Client: My target is a GyrI-like domain-containing protein from Actinomycetes: MPQIIELPERPYVGVRRTITMTTFGLVADRIGEIIGWLAERGVPIAGAPFLRYESIDLAADRLVVQAGVPVPEPVEAEGDLFAATLPAGRYATVTHHGHPDELRHVIESLLKWGAEQGLEWDMTEKDGAEHWGCRLELFQTDPRVEPDPHNWDTDLQFRLA

My starting design is a 63-residue minibinder: NPRRNLSREDLRRLLAAYGFFIPMYKRKVKKYEKQGDEEAAEYARERLKRNKELFDEYSELLD

How does it sit?

Consultant: The structures and outcomes here are all computed predictions about the interface, not measurements. The binder's first helix lays Leu14, Ala17, Phe20, Phe21 and Met24 across a largely hydrophobic target surface that includes Phe24, Ile31, Ile35 and Phe139. Its second helix and tail add polar contacts with target Asp29 and Arg144.

Client: Would ordering R13W give me a better binder?

Consultant: Yes, a better one is predicted. In the first helix, Arg13 lies against target Gly47, Ala48 and Pro49. Tryptophan keeps these and also reaches target Ile45 and Gln140, suggesting that its broad ring covers these loops better, although contacts elsewhere shift too. This variant becomes the parent sequence.

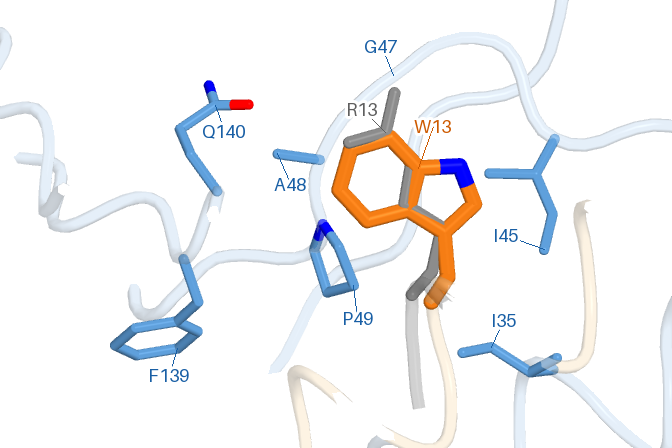
R13W beside target Ile45, Pro49 and Gln140, with the old side chain gray, the new one orange and target residues blue. Throughout, dashed lines are the polar contacts of just the one model drawn; the text counts only contacts that most of the models share.

Client: Imagine the parent sequence with only F21L changed. How would its affinity compare?

Consultant: Lower affinity is predicted. Binder Phe21, midway along the first helix, touches target Ala28, Leu51 and Phe139, while leucine retains only Ala28. It seems too short to span this hydrophobic patch, so phenylalanine stays.

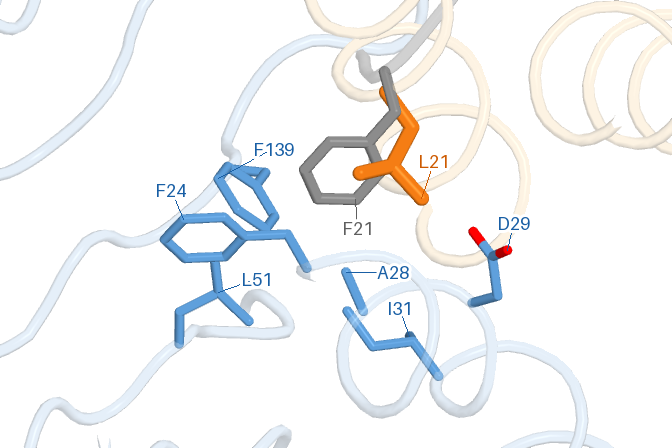
F21L among target Ala28, Ile31, Leu51 and Phe139.

Client: Could L14A weaken the interaction?

Consultant: Yes, it is expected to. Binder Leu14 rests on Gly32 and Ile35 of a target helix, whereas alanine only grazes Ile35. Glycine leaves room on a helix surface, and leucine probably fills it. We keep Leu14.

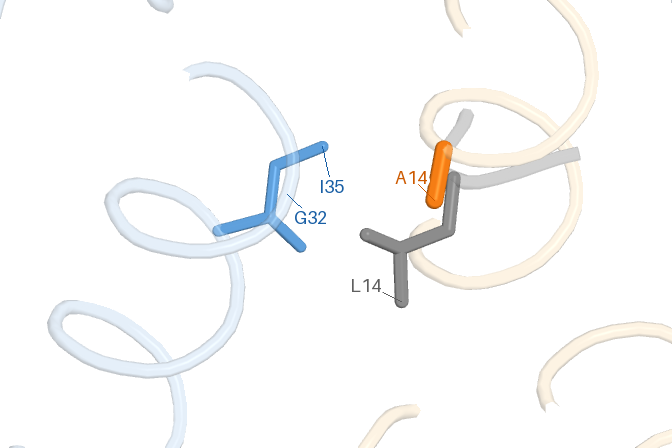
L14A opposite target Gly32 and Ile35.

Client: Does D63Y bring about stronger binding?

Consultant: No, predicted binding roughly matches the parent sequence. The binder's last residue gives up its salt bridge to target Arg144, and tyrosine finds no lasting partner. That bridge may be worth little at a chain end. The mutation is not kept.

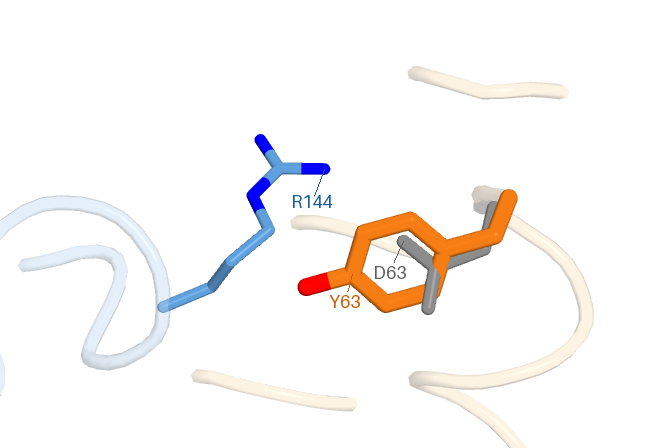
D63Y near target Arg144.

Client: Would I get a better binder by ordering A17E?

Consultant: No, a far worse one is predicted. Both alanine and glutamate touch target Ile31, but binder Phe20 loses target Trp152 and binder Phe21 loses target Leu51. A larger, charged side chain in this greasy spot probably pays for shedding water and disturbs its neighbours. Ala17 stays.

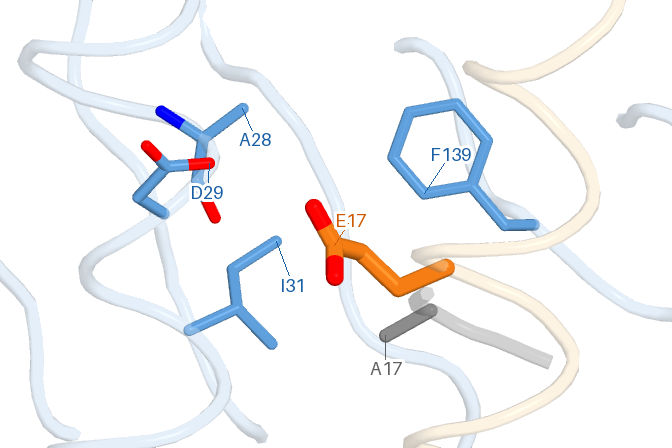
A17E among target Ala28, Asp29, Ile31 and Phe139.

Client: Suppose a variant differs only by F20H. How does its affinity compare?

Consultant: Its computed affinity is higher. Binder Phe20 touches target Pro100, Phe139, Trp152 and Thr154, while histidine keeps just Pro100 and Phe139, so the contacts don't explain the gain. This site may prefer a more polar side chain. F20H joins R13W in the parent sequence.

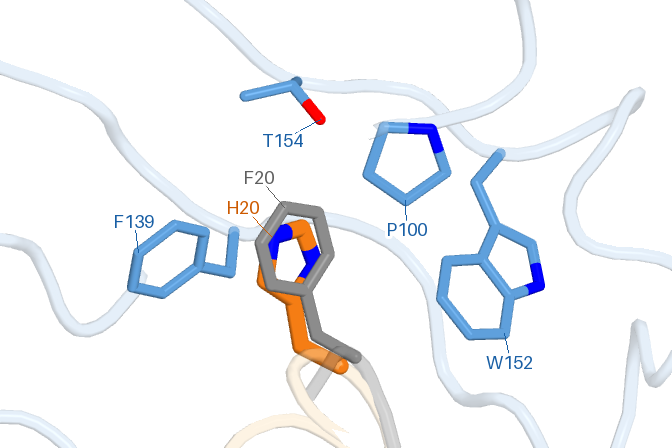
F20H with target Pro100, Phe139, Trp152 and Thr154.

Client: Could H20R weaken the interaction?

Consultant: Unlikely; it is predicted to stay similar. Arginine holds on to target Pro100 and Phe139 and adds Trp152 with no evident benefit. That fits the idea that polarity matters more here than extra contact. His20 remains.

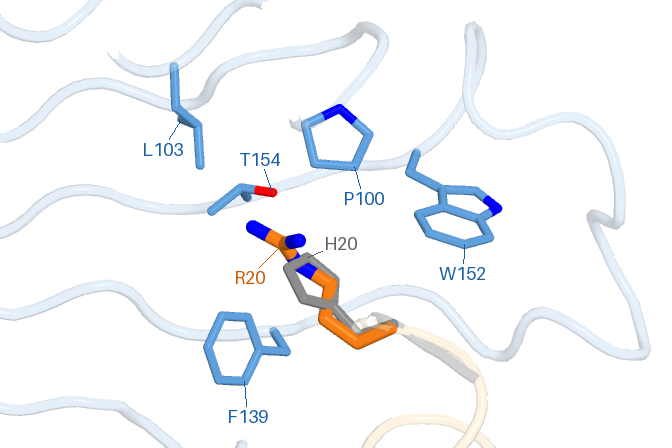
H20R near target Pro100, Phe139 and Trp152.

Client: Does W13H give stronger binding than the parent sequence?

Consultant: No, modelled binding weakens sharply. Histidine touches target Ile35 and Ile45 but lets go of Gly47, Ala48, Pro49 and Gln140. The smaller, more polar ring apparently cannot cover these loops, so we keep Trp13.

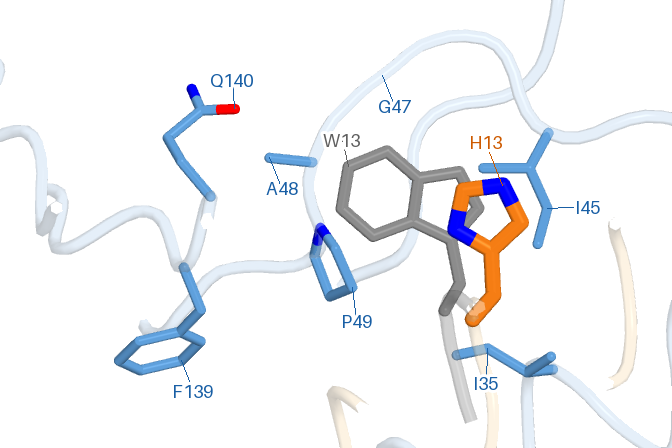
W13H beside target Ile35, Ile45, Pro49 and Gln140.

Client: Would ordering R4E improve on what I have?

Consultant: No, an equivalent binder is expected. Position 4 lies in the binder's opening loop, where neither arginine nor glutamate holds a target contact, which probably explains why reversing the charge matters little. The parent sequence stands.

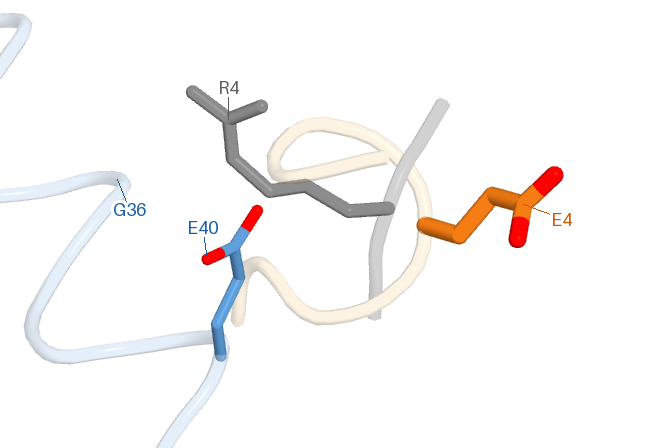
R4E with target Gly36 and Glu40.

Client: Picture the parent sequence with just W13F. What happens to affinity?

Consultant: It is predicted to fall. Phenylalanine still meets target Ile45, Gly47 and Pro49 but misses Ala48 and Gln140. Being aromatic seems insufficient without the reach of tryptophan's double ring, which stays.

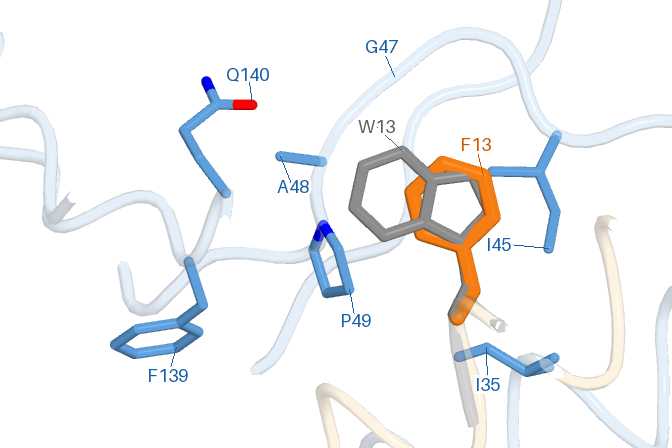
W13F against target Ile45, Gly47, Ala48, Pro49 and Gln140.

Client: Might M24W weaken the interaction?

Consultant: Yes, the predicted loss is large. Either side chain touches target Phe24, but with tryptophan, binder Phe21 loses target Ile31 and binder Lys28 loses its hydrogen bond to the backbone of target Met21. The rigid ring may push the first helix away where flexible methionine fits. Met24 stays.

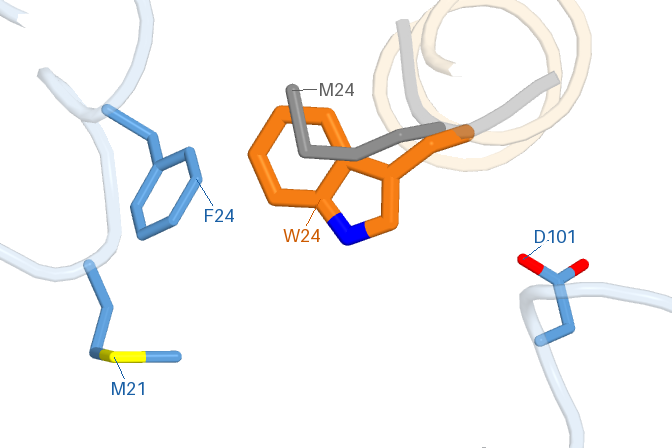
M24W near target Met21, Phe24 and Asp101.

Client: Does W13G lead to stronger binding?

Consultant: No, computed binding weakens. Glycine gives up tryptophan's loop contacts and only brushes target Ile35 and Pro49; it may also loosen the helix. Histidine fares worse still, so size alone cannot explain this position. Trp13 remains.

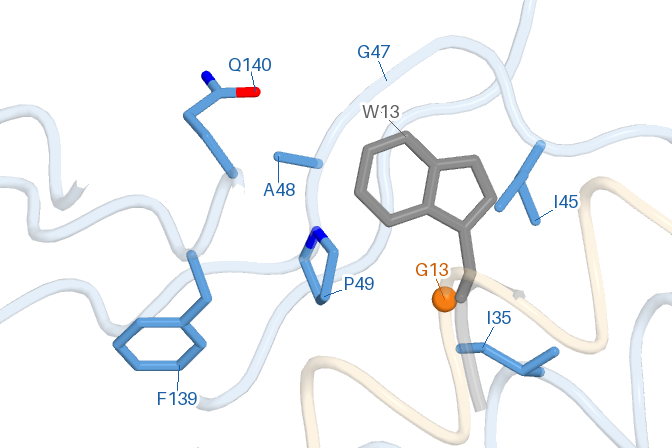
W13G beside target Ile35, Ile45, Pro49 and Gln140.

Client: Would F55W be a better binder to order?

Consultant: No, it is predicted to be much worse. On the second helix, both rings lie against target Pro143 and Arg144. Binder Tyr43 loses a hydrogen bond to the backbone of target Leu26, while binder Ser59 gains one to target Arg144. These contacts don't explain so large a drop, though the added bulk may fit poorly. We keep Phe55.

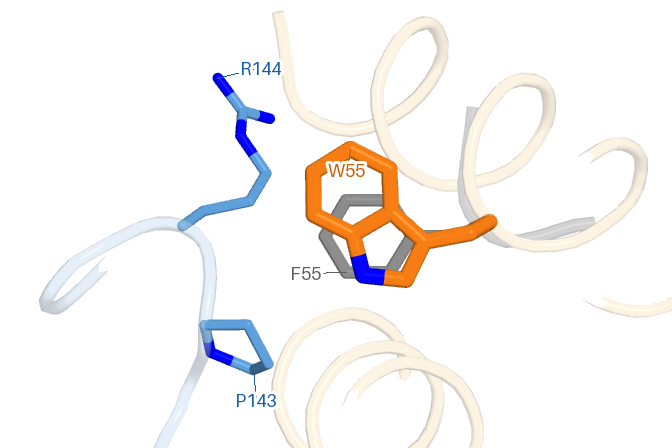
F55W against target Pro143 and Arg144.

Client: Imagine R12N as the only change. How would affinity compare?

Consultant: It is expected to be lower. Binder Arg12 only skims target Asp142, as does asparagine, and binder Phe21 loses target Ile31 in the variant. Arginine's positive charge may attract the aspartate even without close contact. Arg12 stays.

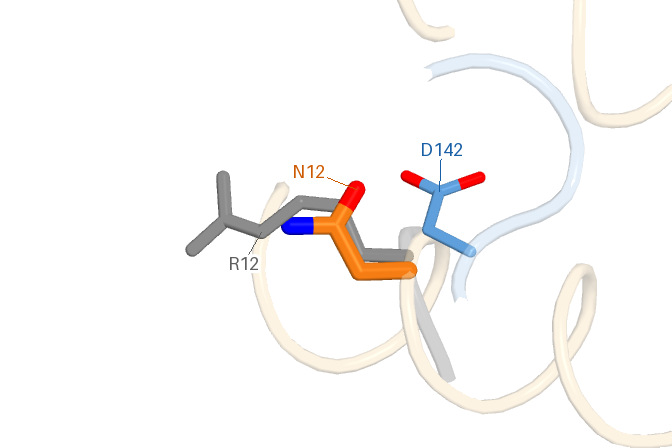
R12N near target Asp142.

Client: Could Y32K weaken the hold on the target?

Consultant: Yes, weaker binding is predicted. Late in the first helix, Tyr32 leans on target Thr22, which lysine hardly reaches. A flat ring probably offers that loop a better surface than a flexible, charged chain does. Tyrosine is retained.

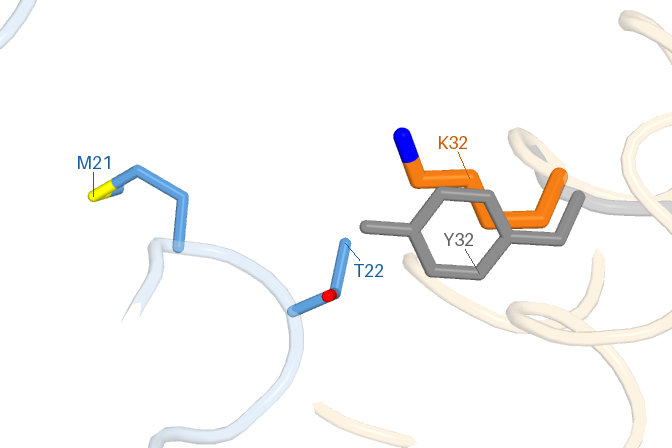
Y32K beside target Met21 and Thr22.

Client: Does P23E bring about stronger binding?

Consultant: Yes, stronger binding is predicted. Glutamate keeps proline's contacts with target His99, Pro149 and Trp152 and adds a hydrogen bond to His99. Among other gains and losses, binder Arg12 forms a salt bridge with target Asp142. The new polar bonds may help, as may removing a proline from the first helix. P23E enters the parent sequence.

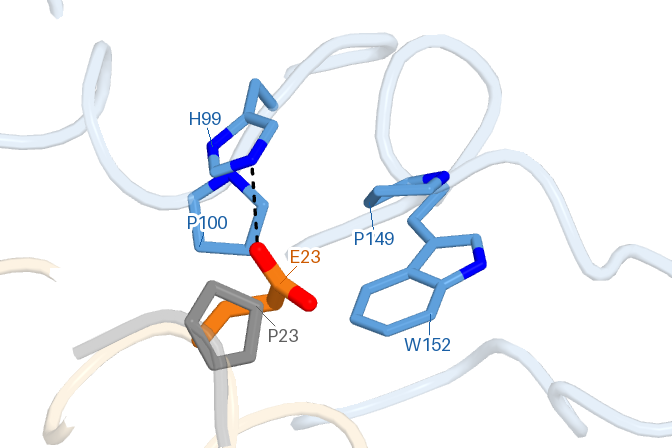
P23E among target His99, Pro100, Pro149 and Trp152.

Client: Would ordering K34E give me a better binder than I have now?

Consultant: No, it is predicted to be equivalent. Neither lysine nor glutamate at this first-helix position engages the target consistently, and a new contact between binder Asn5 and target Glu40 brings no apparent benefit. Lys34 stays.

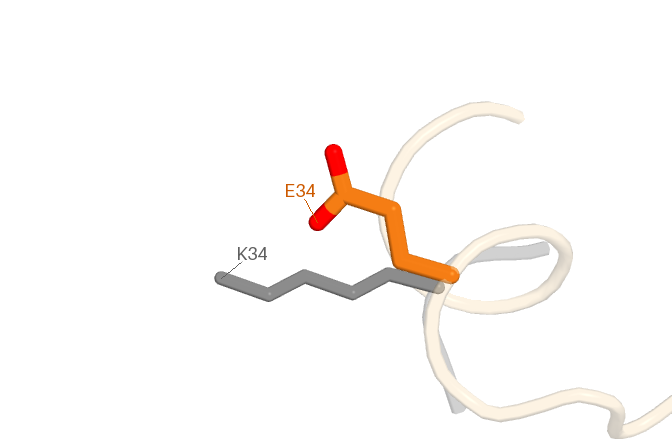
K34E on the binder, with no target residue close enough to be drawn.

Client: Which design comes out best overall?

Consultant: R13W/F20H/P23E, which has a confidently modelled interface and is predicted to bind far better than the starting design: NPRRNLSREDLRWLLAAYGHFIEMYKRKVKKYEKQGDEEAAEYARERLKRNKELFDEYSELLD

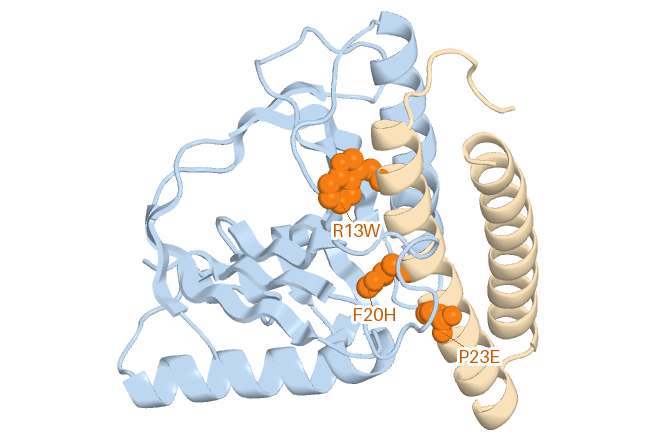
The whole final complex, with the target pale blue, the binder pale orange and the R13W/F20H/P23E side chains as orange spheres.

Client: So what does this target want from a binder?

Consultant: The predictions favor a first helix with a closely fitted hydrophobic face: a broad Trp13 over the target loop from Ile45 to Pro49, Leu14 against target Ile35, a small Ala17 at target Ile31, Phe21 reaching target Leu51 and Phe139, and a flexible Met24 on target Phe24.

Around that face, they favor histidine or arginine at binder position 20, Glu23 bonding to target His99, and a positive Arg12 near target Asp142. Binder Tyr32 and Phe55 supply rings for the target loops at Thr22 and Pro143.

They argue against shrinking binder positions 13, 14 or 21, putting glutamate at 17, or fitting tryptophan into 24 or 55. The mutations tried at binder positions 4, 34 and 63 make little predicted difference.